The target is a ParB N-terminal domain-containing protein from Candidatus Micrarchaeota.

Target sequence: MRFHIVCISELKGHEFPEQSRVDELERDLRKRGTLLKPIVADRGTKVILDGHCRCDALRRLGCSKVAVRFVDYSSGEIEVRRWSGGEITKEEVLEAGMRGILMKPKTSKHMIIRDGRRLHISRICRNEHIPLAKLS

Starting minibinder: QLNLRYSEERGYILEFGDVIIPSDVYVPGNSEAVKKRILELLEKYKDDPEAQEALRLAYENVDELVARN

Computed backbone of the complex, before any changes:
């Protein structure tokens, strides 16, 4: 339940958003008028872990802010893997974000351990239905 | 354990345990369109045995998946 409304400019992307998804999401957000869930970012570095397309789509709609749930990325409960199945480290993700040398779309897949189950990290967020008016 | 979920970030995704596959498209109430998409994903992920298993289960249970989501 703990999320914050922050300026998108305070966050650091580590991955290029996939433009076809950004196009679709812009249309969906414009029609619906709400952001369904907060994005996920590391508290310490402000590197985005899940939410690159949403940030890009919100900027296209003229919003300067986004709802974010911060996590401690150093936690052993958080794992990162490649969507392609290969290896990737948290250090590589953070370096990409901090240096602004972005990875290709759909590179990193972030998981979180809850009750012995490995879930996509977005599962820590609830549907909040944040009005876009609050994100301008 | 097998779910078809909407993600703002990625569109519709299939989840089976810790296996997560972007499905790209969901057509509400149209099991045949979903079946067609699953066949396309089976080809796309032909070299990924875990994805193959999840997709085959999704194909066998399309009606339940569509009704539940």
């Amino acid at each position: 339940m703990r999320f914050h409304i922050v300026c998108i400019s305070e966050l650091k992307g580590h991955e290029f958003p996939e433009q076809s998804r950004v196009d679709e999401l812009e249309r969906d957000l414009r029609k619906r008028g709400t952001l369904l869930k907060p994005i996920v970012a590391d508290r310490g570095t402000k590197v985005i872990l899940d939410g690159h397309c949403r940030c890009d789509a919100l900027r296209r709609l003229g919003c300067s802010k986004v709802a974010v749930r911060f996590v401690d990325y150093s936690s052993g409960e958080i794992e990162v893997r490649r969507w392609s199945g290969g290896e990737i480290t948290k250090e590589e993700v953070l370096e990409a974000g901090m240096r602004g040398i972005l990875m290709k779309p759909k590179t990193s897949k972030h998981m979180i351990i809850r009750d012995g189950r490995r879930l996509h990290i977005s599962r820590i967020c609830r549907n909040e239905h944040i009005p876009l008016a609050k994100l301008s | 354990q097998l779910n078809l979920r909407y993600s703002e970030e990625r569109g519709y995704i299939l989840e089976f345990g810790d296996v997560i596959i972007p499905s790209d498209v969901y057509v509400p109430g149209n099991s045949e369109a979903v079946k067609k998409r699953i066949l396309e994903l089976l080809e796309k992920y032909k070299d990924d045995p875990e994805a193959q298993e999840a997709l085959r289960l999704a194909y066998e249970n399309v009606d339940e998946l569509v009704a539940r989501n």

All structures and binding outcomes here are predictions from computer models of the complex, not measurements.

## Design 1: R10->H

Swapping R10->H in the binder's second strand leaves predicted affinity about the same. The starting binder has no reliable pose, while H10 hydrogen bonds to target D50 and packs against target W83. These contacts bring no clear gain, so the start remains the working design.

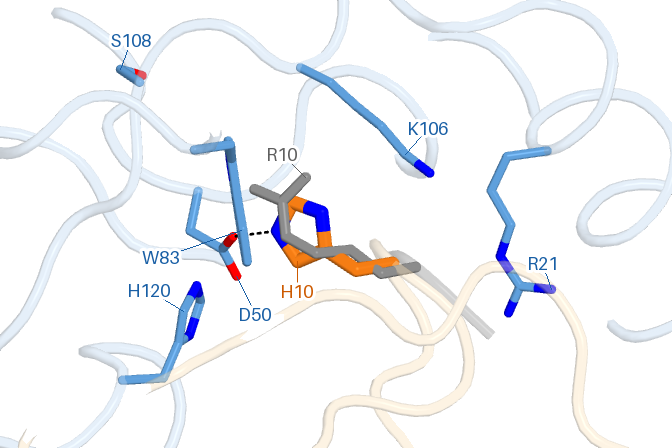
R10->H near target D50, W83 and K106, with the old side chain in gray, the new one in orange and target residues in blue. Each close-up shows one of several predicted models, with close polar atoms joined by dashes; a bond that most other predictions lack is treated as absent in the text.

## Design 2: E15->Y

E15->Y, also in the second strand, is computed to be unfavorable. An aromatic ring replaces an acid, but neither binder docks convincingly, so contacts cannot explain the loss. E15 stays.

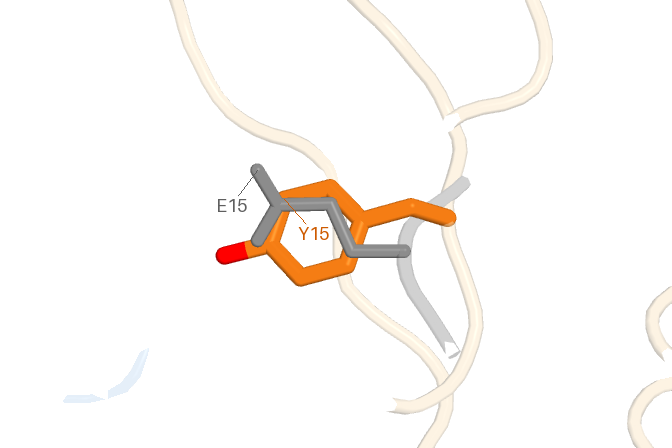
E15->Y with the old binder overlaid on the new pose and no target residue near enough to draw.

## Design 3: E15->Q

Predicted affinity decreases with E15->Q. Glutamine keeps the length and drops the charge, which hints that the charge matters, though again there is no dependable pose to interpret. The working design is unchanged.

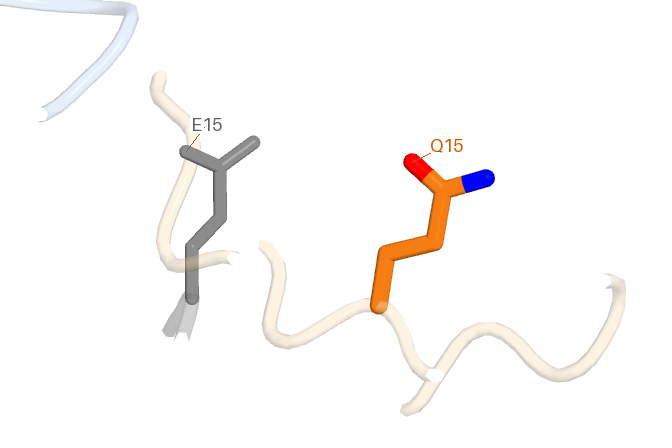
E15->Q with the old binder overlaid on the new pose and no target residue within drawing range.

## Design 4: R5->F

With R5->F in the first strand, predicted affinity increases sharply. The binder now has a defined pose, with F5 against target S122 and R123. The swap probably removes repulsion between two arginines while supplying a flat ring that can lie along the target's side chain. This becomes the working design.

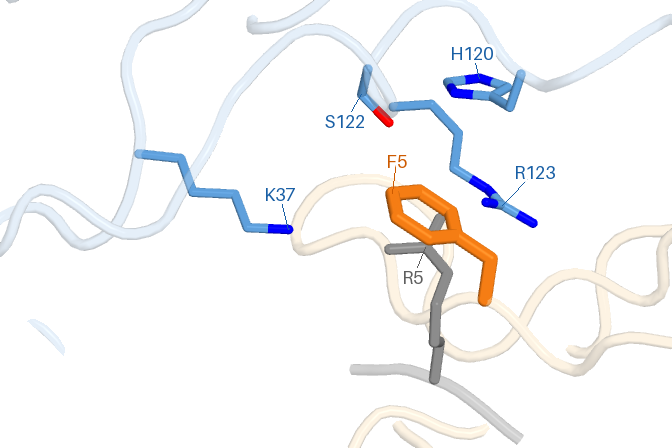
R5->F beside target H120, S122 and R123.

## Design 5: E9->F

The loop swap E9->F is computed to be strongly unfavorable. E9 packs against target G51, C53 and R54, hydrogen bonds to the backbone of C53 and R54, and forms a salt bridge with R54. Phenylalanine can make none of these polar contacts, which likely explains why the pose becomes uncertain. E9 is kept.

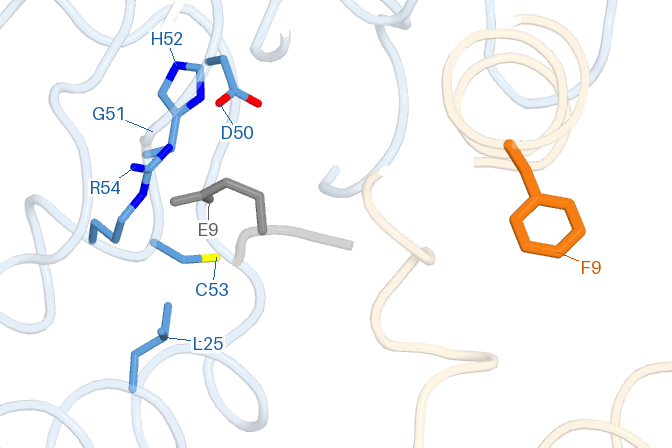
E9->F overlaid on the earlier pose, with target G51, C53 and R54.

## Design 6: S7->D

S7->D in the first strand is computed to be favorable. Serine only grazes target S122, whereas aspartate hydrogen bonds to it, at the cost of sitting near the like charge of target D50. Binder F5 trades target S122 for H120, binder Y6 gains a hydrogen bond to target R21, and binder E15 packs against target R123. The new bond and this resettling seem to outweigh the repulsion. The working design now carries F5 and D7.

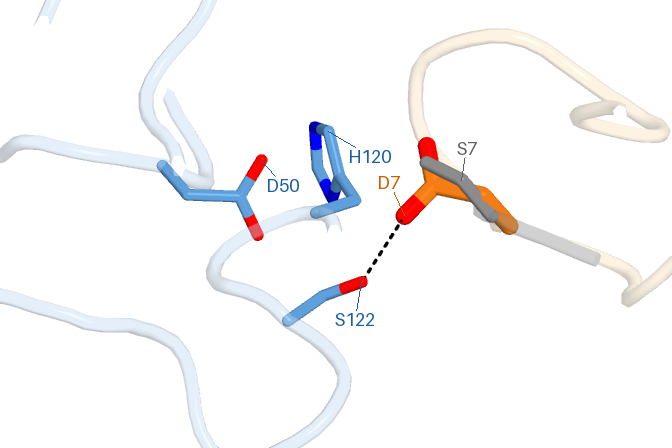
S7->D with target D50, H120 and S122.

## Design 7: E15->Q

On this working design, E15->Q brings a large decrease in predicted affinity. E15 packs against target L119 and R123, hydrogen bonds to the H120 backbone and forms a salt bridge with R123. Q15 still touches L119, but its backbone partner becomes target R118 and it offers R123 only a hydrogen bond. A neutral amide appears to be a poor substitute for the charge, and the swap is dropped.

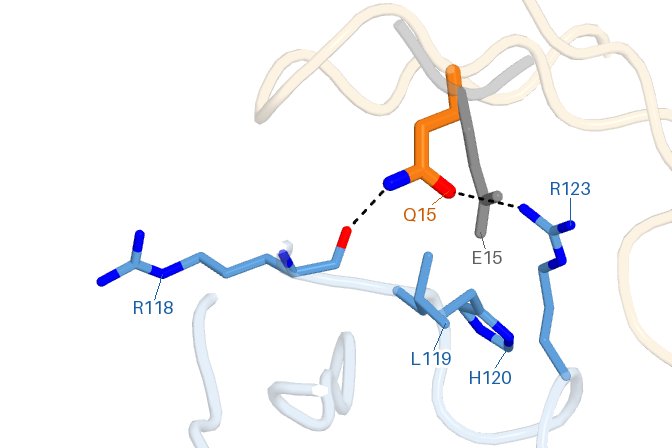
E15->Q among target R118, L119, H120 and R123.

## Design 8: R10->D

Predicted affinity decreases steeply with R10->D. Arginine packs against target W83 and K106 despite sharing the lysine's charge. Aspartate loses that packing and, although it hydrogen bonds to target H120, lies close to the acidic target D50. Binder E9 also moves near D50 and loses its packing and backbone bond with target R54. Since histidine reached W83 and was tolerated in the starting binder, lost packing and crowded negative charges are plausible causes. R10 stays.

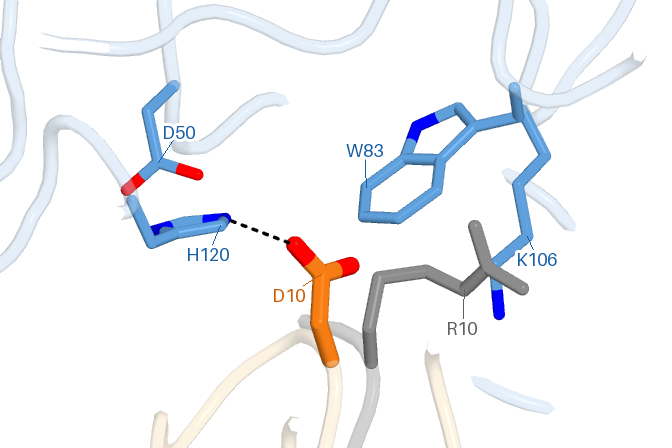
R10->D with target D50, W83, K106 and H120.

## Design 9: N3->D

N3->D in the first strand is computed to be roughly neutral. A glancing contact with target R123 becomes a salt bridge, while binder Y6 loses its hydrogen bond to target R21. The two may offset each other, or R123 may gain little from another acid when binder E15 already serves it. N3 is retained.

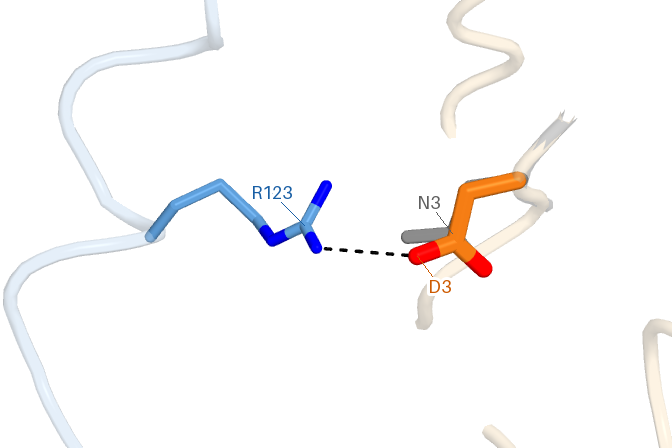
N3->D next to target R123.

## Design 10: F5->L

The swap F5->L is computed to be highly unfavorable. Phenylalanine packs against target H120 and R123, but leucine holds no lasting contact. The binder shifts, its Y6 and E8 picking up target D28, L35 and L36, while its D7 loses the bond to target S122 and its E9 stops packing against target R54. Hydrophobicity alone is apparently not enough, and the ring's reach and flat face seem to set the pose. F5 stays.

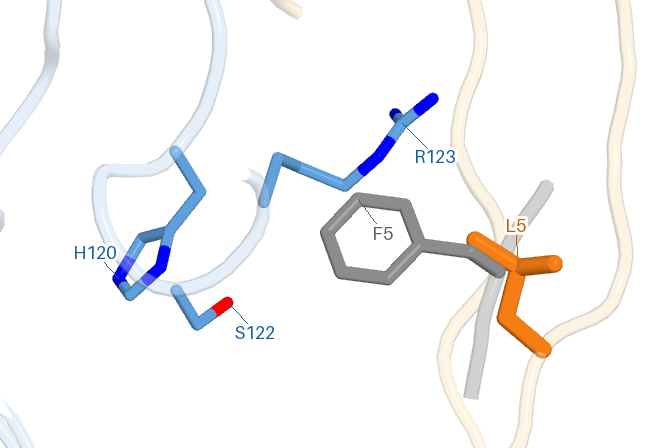
F5->L with target H120, S122 and R123.

## Design 11: E9->N

Predicted affinity decreases greatly with E9->N. Asparagine only brushes target R21, D50 and C53, giving up glutamate's backbone hydrogen bonds and salt bridge with target R54. Binder E8 pairs with R54 instead, without making up the loss. Together with the phenylalanine result, this suggests the site needs glutamate's charge, its reach or both. The working design keeps E9.

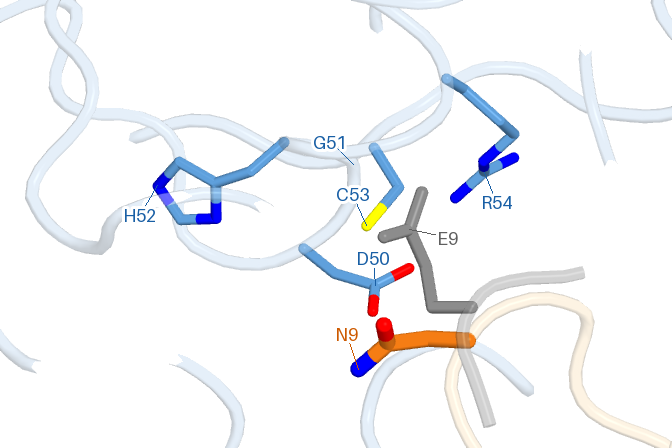
E9->N beside target D50, C53 and R54.

## Design 12: D18->Q

D18->Q, in a binder loop, is computed to be unfavorable. The salt bridge with target R118 gives way to hydrogen bonds with R118 and the target G116 backbone. Binder G17 adds a backbone bond to R118, but binder E15 and I20 stop packing against target R123 and H120, respectively. The extra hydrogen bonds evidently do not repay the lost charge pair and packing, so D18 remains.

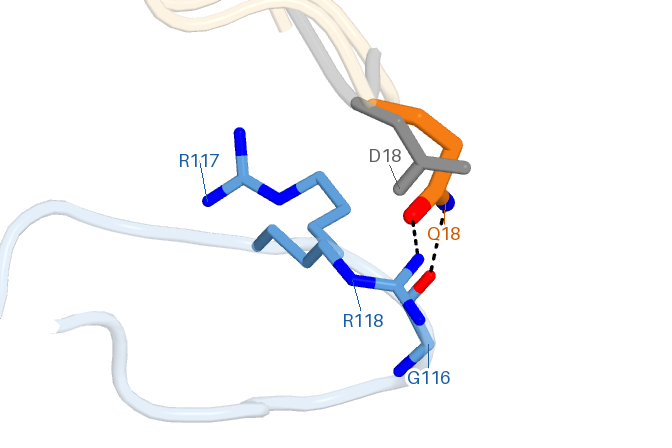
D18->Q near target G116, R117 and R118.

## Design 13: Y26->F

A large decrease in predicted affinity follows the loop swap Y26->F. Tyrosine packs against target R21, and with phenylalanine the binder has no trustworthy pose. Only a hydroxyl is removed, and it has no evident hydrogen bond to the target, so the contacts do not explain the size of the effect. Y26 is kept.

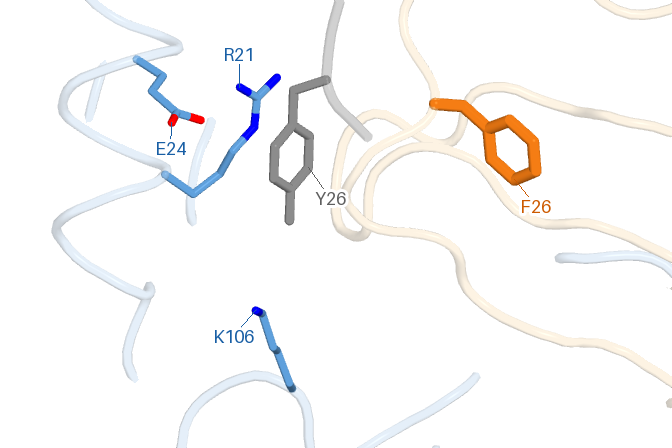
Y26->F overlaid on the earlier pose, with target R21, E24 and K106.

## Design 14: E15->V

E15->V is computed to be very unfavorable. The short, nonpolar valine scarcely reaches target R123 and loses glutamate's salt bridge, backbone hydrogen bond and L119 packing. Binder F5 also slips off target H120. Every replacement tried here removes the negative charge and lowers predicted affinity, pointing to the pairing with R123 as important. E15 stays.

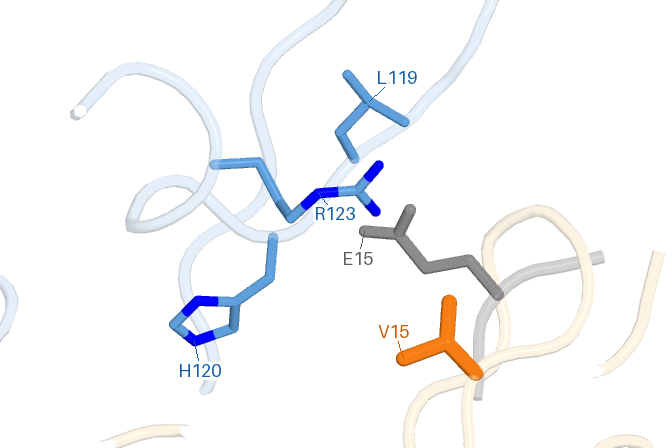
E15->V with target L119, H120 and R123.

## Design 15: D18->Y

With D18->Y, predicted affinity decreases markedly. Tyrosine cannot form aspartate's salt bridge with target R118, and no reliable pose remains. As with glutamine, the missing charge is a likely cause, and the ring's bulk may add to the cost. The swap is not carried forward.

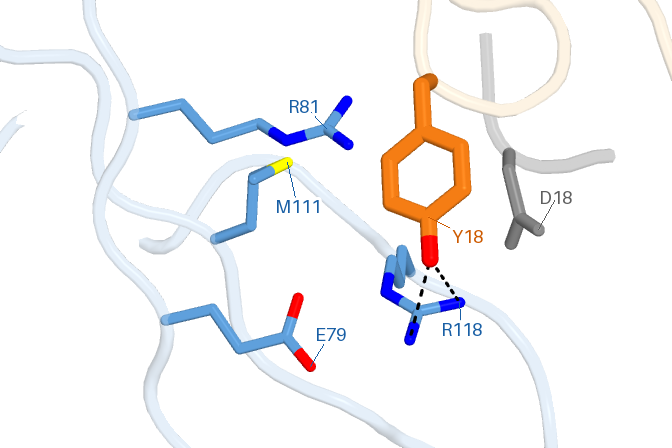
D18->Y near target E79, R81, M111 and R118.

## Design 16: N3->K

Introducing N3->K is computed to be strongly unfavorable. Where asparagine makes only slight contact with target R123, lysine brings a like charge close to it. Binder F5 loses target H120, binder D7 its bond to target S122, and binder E9 its packing on target R54. Asparagine and aspartate are both tolerated here, so repulsion is the probable trigger. N3 remains.

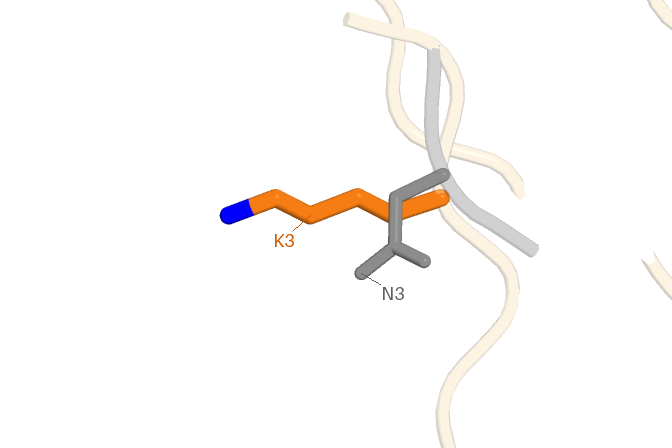
N3->K with the old binder overlaid on the new pose and no target residue close enough to show.

## Design 17: D24->N

The loop swap D24->N decreases predicted affinity by a wide margin. A salt bridge with target K106 becomes a hydrogen bond, and binder I20 stops packing against target H120. The two side chains are nearly the same shape, so charge is the likely difference. D24 is kept.

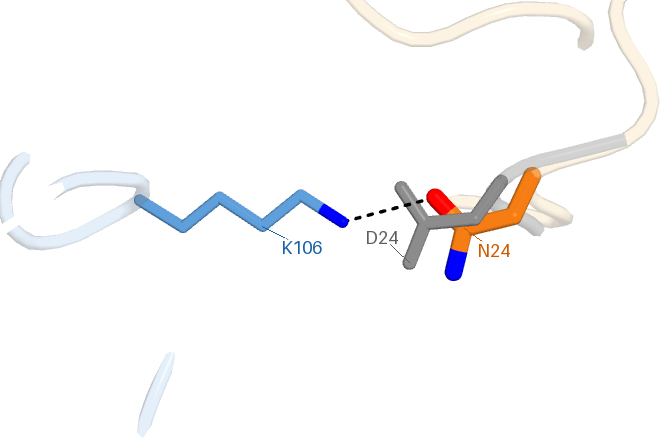
D24->N beside target K106.

## The resulting binder

The best design overall is design 6, carrying R5->F and S7->D. Its predicted affinity is far above that of the start, and its interface is modeled with confidence.

Final sequence: QLNLFYDEERGYILEFGDVIIPSDVYVPGNSEAVKKRILELLEKYKDDPEAQEALRLAYENVDELVARN

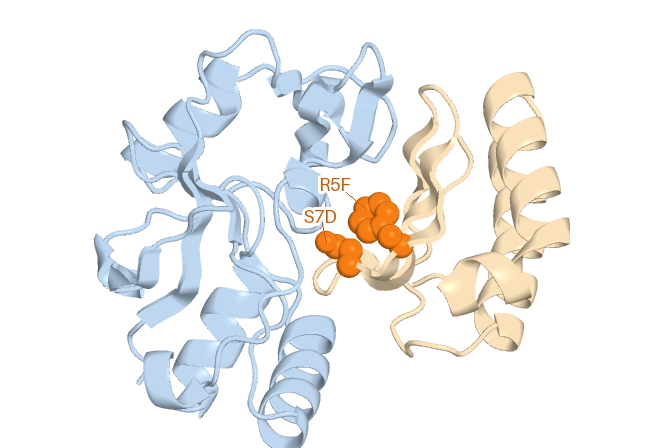
The whole final complex, with the target in pale blue, the binder in pale orange and the side chains that differ from the start as orange spheres.

## What the target wants

The predictions favor acids that meet this surface's basic residues: binder E9 at target R54 and the neighboring backbone, E15 at target R123, D18 at target R118 and D24 at target K106. They also favor a phenylalanine at binder position 5 against target H120 and R123, an aspartate at 7 bonding to target S122, and a tyrosine at 26 against target R21. Binder position 10 appears to need a side chain that reaches target W83. Binder E8, at target R32, L25 and L36, and binder I20, against target K109, M111 and R118 through H120, make broad contacts but were never varied.

The models argue against neutralizing the paired acids, even with look-alike amides, against leucine in place of the ring at 5, and against positive charge at 3 or 5 near target R123. Extra negative charge is not automatically favored: it adds no predicted affinity at 3 and costs a great deal at 10, close to target D50.